# Substitutions in a nanobody against a YolD-like protein

Target, a YolD-like protein from Bacilli: MRIRDRGKLKFMPAHFMPEHRALLRELARDALRQPKPLLDEYEILEMENRICYAMEYTYQVKITKWDDGFSYEEKGHVHFLDPIRKEVRMVTGDGSAIAIKFADIIAVEVVE

Starting nanobody, numbered sequentially: EVQLVESGGGLVQPGGSLTLSCAASGFIFSFSSMAWYRQAPGKKRELVAGIDIGGGTHYDDSVKGRFTISRDNAKNSVYLQMNSLRAEDTAVYYCARESFLSEPRNAIVWGQGTLVTVSS

Structure prediction before any mutation:
């Protein structure tokens, strides 16, 4: 994609226009975006079992969440499953409280 | 192997009471959402009551105030106390384990069912 269709922008190299460099980085990130993984019923059940197991025995979990074409990992202790908001609530190692939507969870690993 | 086994169904007069039990095995029961459904002849299976992992309960409007769902995590069991029974409560009652990660949220394991008949 080109953004050089206006006068002054045609004459300016990218390092003299920070907005241009930020746009190029955003476009490069979009090109790496992937479709969300499809999970079957068995995979979903296994993730549920791992969350529940970790809660019972107070183990940490590593949850992989999907966000708009990319995956991210969160590690911590799950303390609540909220069926109304449809989210897992957990405390990470630095003490932060976070929430992860049920629908965004694509992998769960119990941390030994 | 995940299994749900219902018991406690039978014939009862209008205004009477029954307690249904469901014994669960093969999963961590204390962190599972559980529910009772019922199916009358010629009708689709419908939710009666549910109990979530935190002990929160919800009821179909037709049974609220008459039925009480409860759980005993030490016995891996869920119960349905049915009071003030009416003829329209006649159905096969099913215990179910519900998925919390699935969208929409659905029952993923079913018991075989126990028949409740309410008649004079």
């Amino acid at each position: 994609m080109r953004i050089r269709d206006r006068g002054k922008l045609k004459f300016m190299p990218a390092h003299f226009m920070p907005e241009h460099r930020a746009l190029l980085r955003e476009l490069a990130r979009d090109a790496l975006r992937q479709p969300k993984p499809l999970l079957d019923e068995y995979e979903i059940l296994e993730m549920e079992n791992r969350i529940c197991y970790a809660m019972e025995y107070t183990y940490q979990v590593k949850i992989t969440k999907w966000d708009d074409g990319f995956s991210y990992e969160e590690k911590g202790h799950v303390h609540f499953l909220d069926p109304i908001r449809k989210e897992v609530r957990m405390v990470t190692g630095d003490g932060s409280a976070i929430a992860i939507k049920f629908a965004d969870i694509i992998a769960v690993e119990v941390v030994e | 192997e995940v299994q749900l086994v219902e018991s406690g169904g039978g014939l009862v007069q209008p205004g009477g009471s029954l307690t249904l039990s469901c014994a669960a095995s093969g999963f961590i029961f204390s962190f599972s959402s559980m529910a009772w459904y019922r199916q009358a002849p010629g009708k689709k299976r419908e939710l009666v009551a549910g109990i979530d992992i935190g002990g929160g309960t919800h009821y179909d409007d037709s049974v609220k105030g008459r039925f009480t769902i409860s759980r005993d995590n030490a016995k891996n069991s869920v119960y349905l106390q049915m009071n003030s029974l009416r003829a329209e409560d006649t159905a096969v009652y099913y215990c179910a384990r519900e998925s919390f990660l699935s969208e929409p949220r659905n029952a993923i394991v079913w018991g075989q069912g126990t028949l409740v008949t309410v008649s004079s």

The structures and binding outcomes described here were computed, and none was measured in an experiment.

## Variant 1: S to T at position 30, S to D at position 99

Binder S30 only grazed target E56, while S99 hydrogen-bonded to target E48. The pair was predicted to diminish binding, so the starting sequence remained the working design. No reliable pose emerged. An aspartate beside E48 may have been repelled, although the two substitutions were not tested separately.

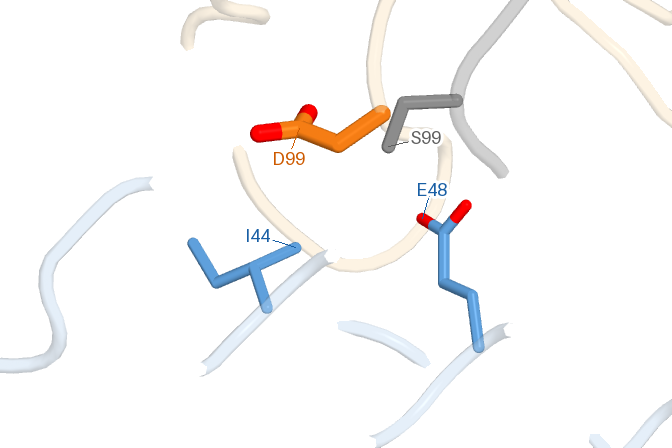
S to D at position 99 near target I44 and E48, with the old side chain gray, the new one orange and target residues blue. Dashes in these pictures mark polar contacts in a single prediction; a bond that most other predictions lack is treated as absent in the text.

## Variant 2: L to F at position 101, R to P at position 105

Binder L101 lay against target M47, E48 and F102 and hydrogen-bonded through its backbone to E48. Binder R105 had no steady partner. Predicted affinity fell, and both substitutions were dropped. The binding geometry was uncertain, but a rigid ring might have fitted poorly, or proline might have distorted the CDR3 loop.

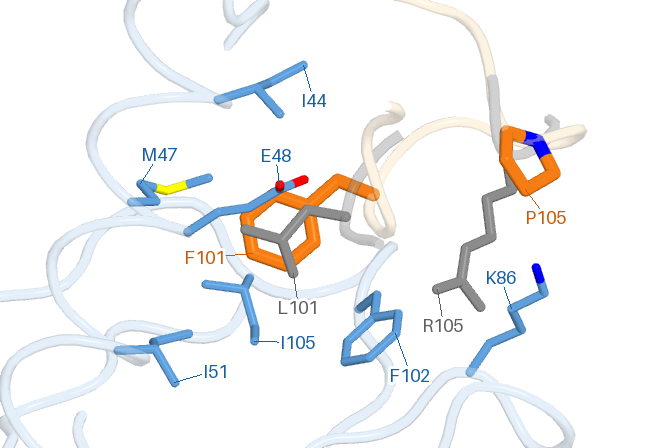
L to F at position 101 and R to P at position 105, with target M47, E48, K86 and F102.

## Variant 3: F to I at position 31

In CDR1, F31 rested on target helix residues C52, M55 and E56. Predicted affinity was about unchanged, and F31 stayed. Isoleucine may have supplied enough nonpolar surface to replace the ring, but the variant could not be placed with confidence.

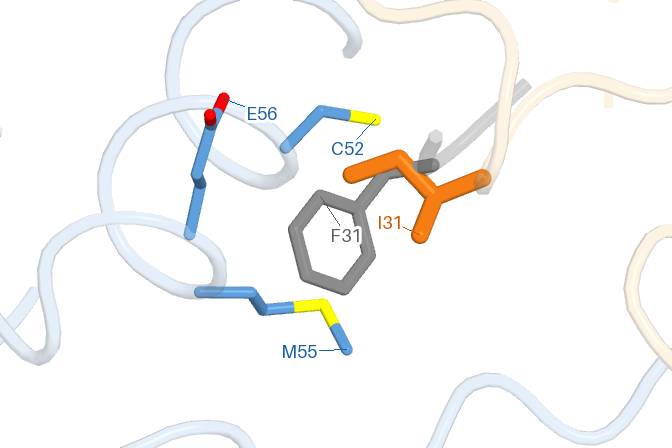
F to I at position 31, beside target C52, M55 and E56.

## Variant 4: I to V at position 28, S to N at position 99

Binder I28 leaned on target E56, and S99 hydrogen-bonded to target E48. The modelled interface neither improved nor deteriorated, so the working design stood.

Both new residues made only glancing contacts, and binder F31 lost target E56. Elsewhere, binder I53 gained target P83 and binder L101 gained target I51, perhaps offsetting the losses.

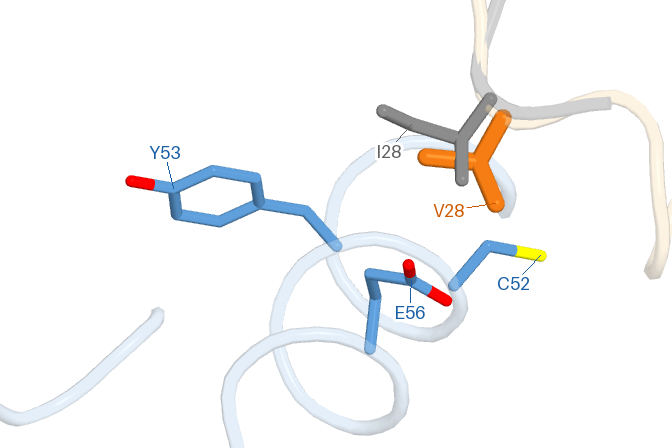
I to V at position 28, near target C52, Y53 and E56.

## Variant 5: F to Y at position 31

This substitution added a hydroxyl to the binder ring covering target C52, M55 and E56. Predicted affinity rose, and Y31 entered the working design.

Tyrosine touched the same residues, so the contacts did not explain the gain. Plausibly it preserved the packing while offering a polar tip better suited to nearby glutamate and water.

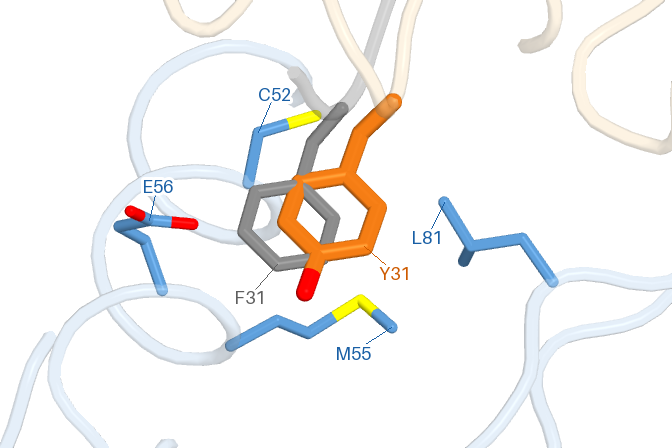
F to Y at position 31, with target C52, M55, E56 and L81.

## Variant 6: N to R at position 106, I to L at position 108

In CDR3, N106 had no lasting target contact, while I108 touched target L45. Together the substitutions were predicted to boost binding, and both were kept.

Binder L108 reached target E41 as well as L45, and R106 brushed target L39, E41 and I44. Binder Y31 gained target L81, while binder L101 lost target I44. Leucine's different branching may have suited the helix surface, and arginine may have complemented its negative charge.

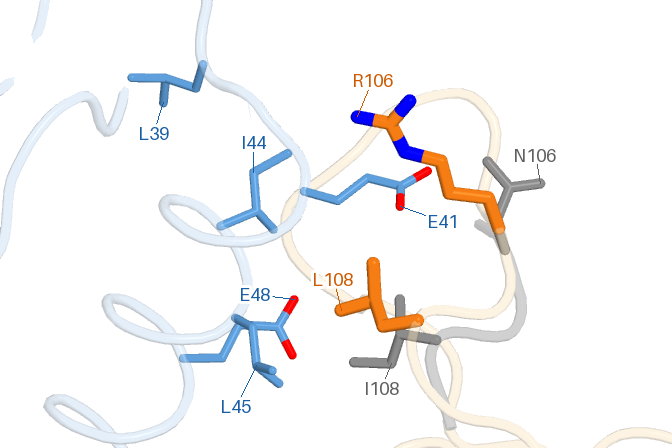
N to R at position 106 and I to L at position 108, near target L39, E41, I44 and L45.

## Variant 7: F to V at position 100, L to R at position 101

Binder F100 sat among target E48, C52, L81 and F102, and L101 among target M47, E48, I51 and F102. Both backbones hydrogen-bonded to E48. The modelled interface deteriorated sharply, and the variant was discarded.

V100 kept its backbone bond but no longer reached target C52 or L81. R101 lost target M47, E48 and I51, instead bonding to the backbone of target F102, A103 and I105. The salt bridge from binder R97 to target E48 also disappeared. The new hydrogen bonds apparently could not repay the lost packing and charge pairing.

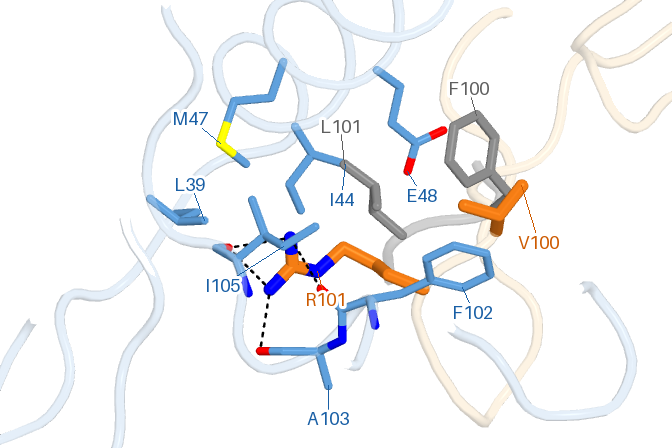
F to V at position 100 and L to R at position 101, with target M47, E48, F102, A103 and I105.

## Variant 8: I to N at position 53, L to I at position 108

In CDR2, I53 touched target L81, while binder L108 spanned target E41 and L45. Predicted affinity held roughly level, and the pair was not adopted.

N53 hydrogen-bonded to the backbone of target L81, whereas I108 retained only target L45, and binder Y31 lost L81. A gain at one site may have cancelled a loss at the other.

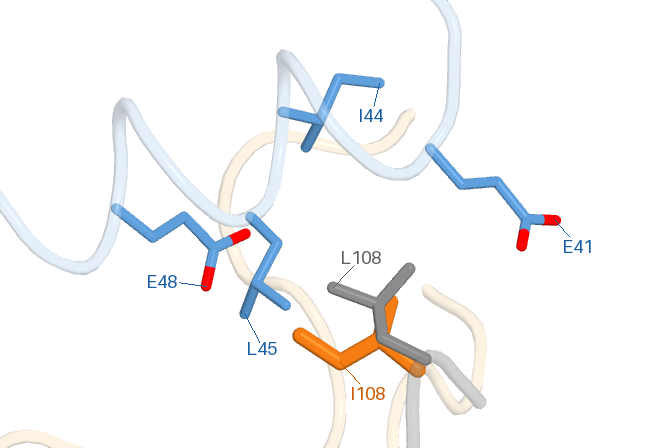
L to I at position 108, beside target E41, I44, L45 and E48.

## Variant 9: Y to G at position 31, E to I at position 103

Binder Y31 covered target C52, M55, E56 and L81, and binder E103 formed a salt bridge with target K86. Predicted affinity fell steeply, leaving the working design as it was.

No dependable pose was found. Glycine removed an entire packing side chain and isoleucine removed a charge, so either could have contributed.

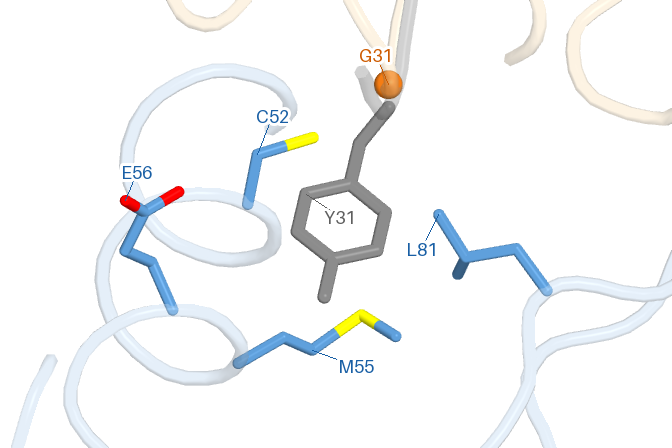
Y to G at position 31, with target C52, M55, E56 and L81.

## Variant 10: I to Q at position 28, D to E at position 52

Binder I28 lay on target C52 and E56, while binder D52 skimmed target P83. These substitutions were predicted to diminish binding and were set aside. The contacts stayed the same and offered no explanation, though longer, flexible polar side chains can cost more to hold in place.

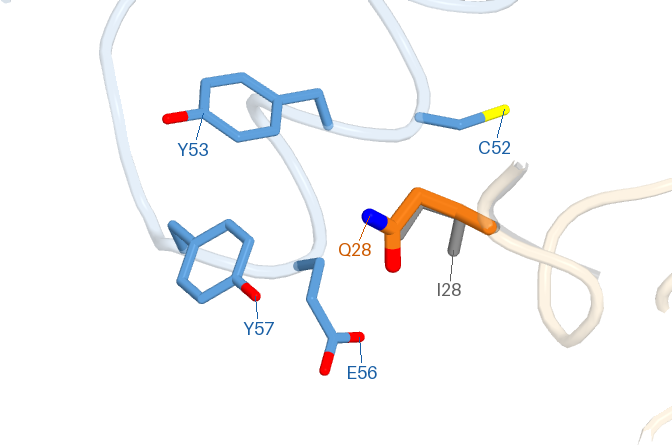
I to Q at position 28, near target C52, Y53, E56 and Y57.

## Variant 11: I to N at position 53, P to D at position 104

Binder I53 rested against target L81, and P104 had no stable target contact. The modelled interface improved, and the working design took both substitutions.

N53 again bonded to the L81 backbone, while D104 found no partner. Binder E103 traded its salt bridge with target K86 for packing against target A103, and binder Y31 lost target L81. The new hydrogen bond may have helped, but so may a change in CDR3 shape after proline was removed.

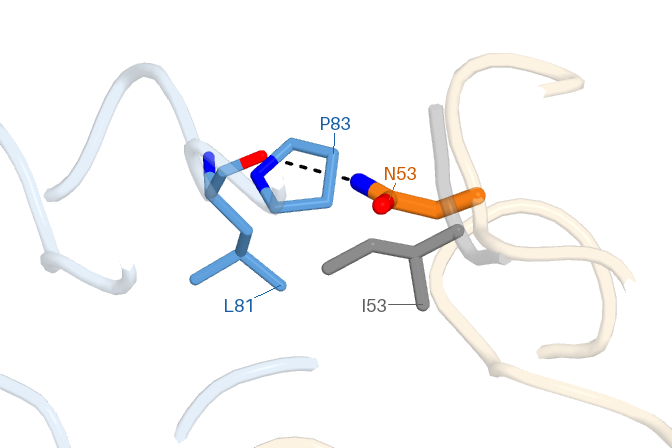
I to N at position 53, beside target L81 and P83.

## Variant 12: R to V at position 97

Binder R97 formed a salt bridge with target E48 and a hydrogen bond with target N49. With valine, predicted affinity fell, so arginine stayed.

V97 made no steady contact, and a new hydrogen bond from binder Y31 to target E56 did not make up the difference. This lone substitution suggested that the site favored a long, positive side chain able to reach E48.

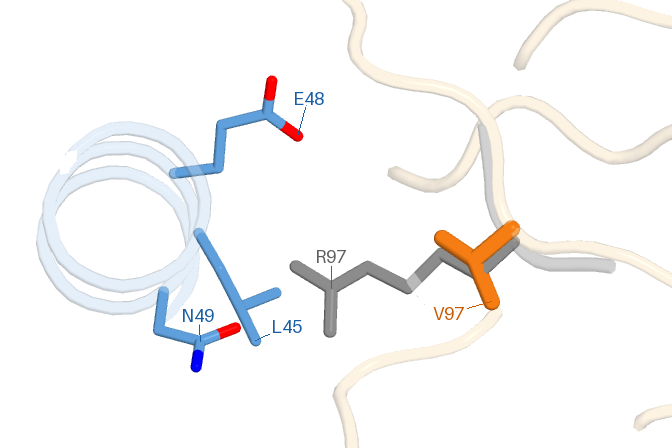
R to V at position 97, with target L45, E48 and N49.

## Variant 13: Y to V at position 31, L to V at position 101

Binder Y31 contacted target C52, M55 and E56, while L101 nestled among target M47, E48, I51 and F102. The pair was predicted to diminish binding greatly and was rejected.

The complex could not be modelled reliably. Valine was probably too short to fill one or both sites, suggesting that hydrophobicity without the necessary reach was insufficient.

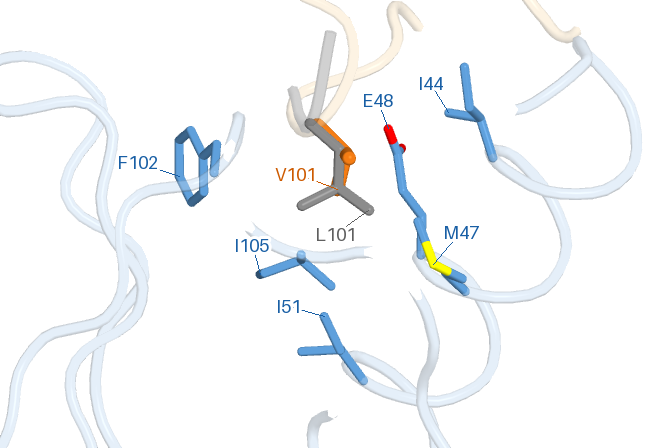
L to V at position 101, among target M47, E48, I51 and F102.

## Variant 14: L to I at position 108

Binder L108 now lay along target E41, I44 and L45. The modelled interface deteriorated, and leucine was retained.

I108 touched only L45, and binder R106 lost target E41, although binder Y31 gained a hydrogen bond to target E56. Leucine branches farther from the backbone and apparently covered this helix better. That supported the idea that I108 had masked a benefit from N53 in variant 8.

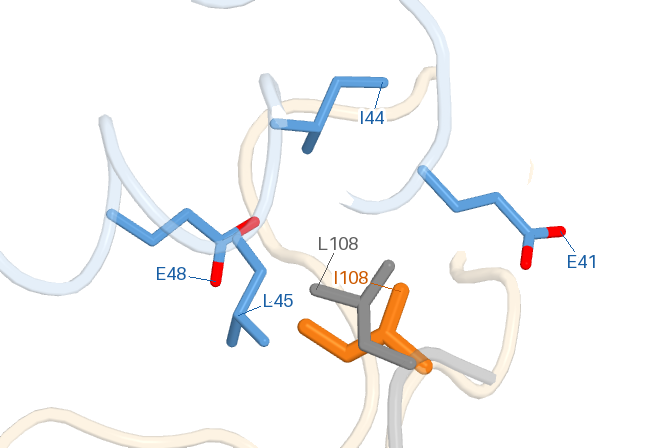
L to I at position 108, near target E41, I44, L45 and E48.

## Variant 15: S to F at position 33

In CDR1, S33 had no consistent contact with the target. Phenylalanine was predicted to boost binding and joined the working design.

F33 settled against target P83, and binder R105 gained a hydrogen bond to that proline's backbone, while binder R106 lost target E41. Aromatic rings often stack well on proline, so the larger side chain probably claimed unused surface.

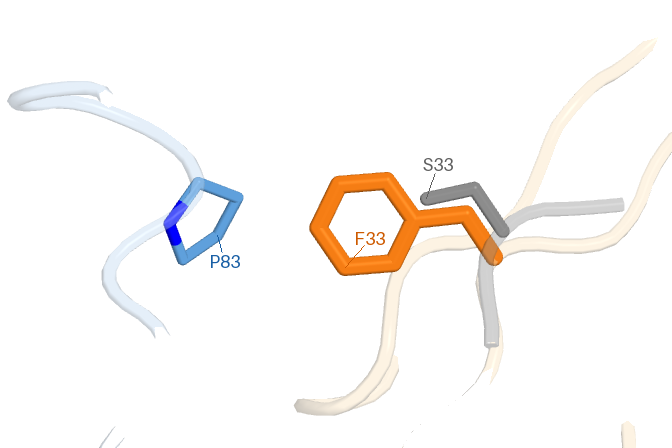
S to F at position 33, beside target P83.

## Variant 16: R to H at position 97, E to S at position 103

Binder R97 engaged target E48 and N49, and binder E103 touched target A103. Predicted affinity fell, and neither substitution was kept.

H97 only brushed target L45 and E48, S103 had no steady partner, and binder V109 lost target L45. Binder Y31 again gained a bond to target E56. Histidine, shorter and mostly neutral, probably could not replace arginine, consistent with variant 12, though S103 may have shared the cost.

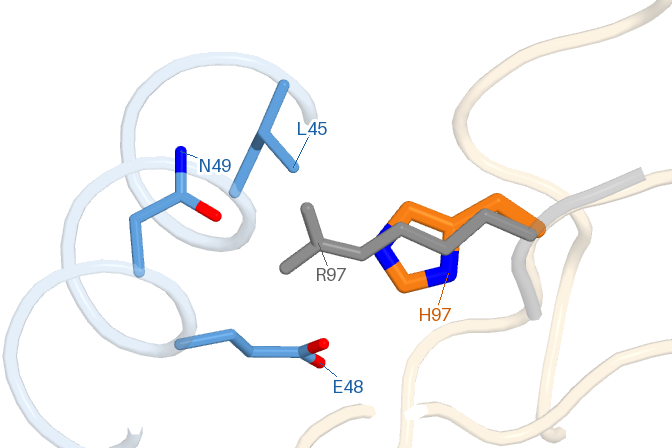
R to H at position 97, with target L45, E48 and N49.

## The final design and what the predictions favored

Variant 15 was the best design, with predicted binding far above that of the start. It carried the new residues Y31, F33, N53, D104, R106 and L108.

Final sequence: EVQLVESGGGLVQPGGSLTLSCAASGFIFSYSFMAWYRQAPGKKRELVAGIDNGGGTHYDDSVKGRFTISRDNAKNSVYLQMNSLRAEDTAVYYCARESFLSEDRRALVWGQGTLVTVSS

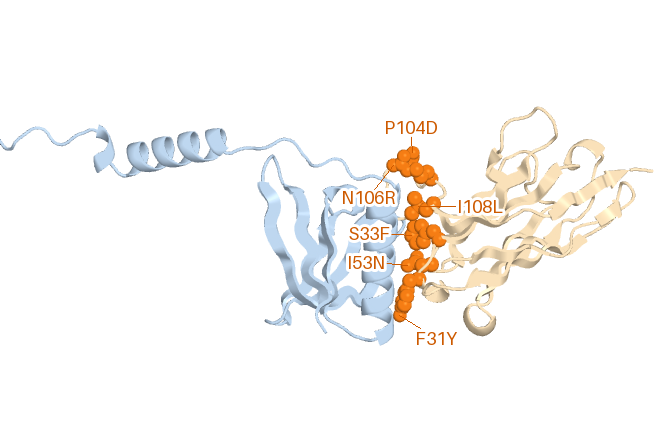
The final complex, with the target pale blue, the binder pale orange and side chains that differ from the start as orange spheres.

CDR3 carried the center of this confidently modelled interface. The predictions favored large hydrophobic residues, F100 and L101, against the target patch around I51 and F102, with their backbones bonded to target E48. They also favored arginine at binder position 97 to pair with E48, and leucine over isoleucine at 108 along target E41 and L45.

Around that center, they favored binder tyrosine at 31 over target C52, M55 and E56, phenylalanine at 33 against target P83, and probably asparagine at 53 to bond with the target L81 backbone. Binder D104 and R106 arrived only in pairs, so their own value remained unknown.

The predictions argued against removing the charge at binder position 97. Less directly, because the substitutions came in pairs, they also disfavored an acid at 99 beside target E48, very short side chains at 31 or 100, and valine, arginine or phenylalanine in place of L101.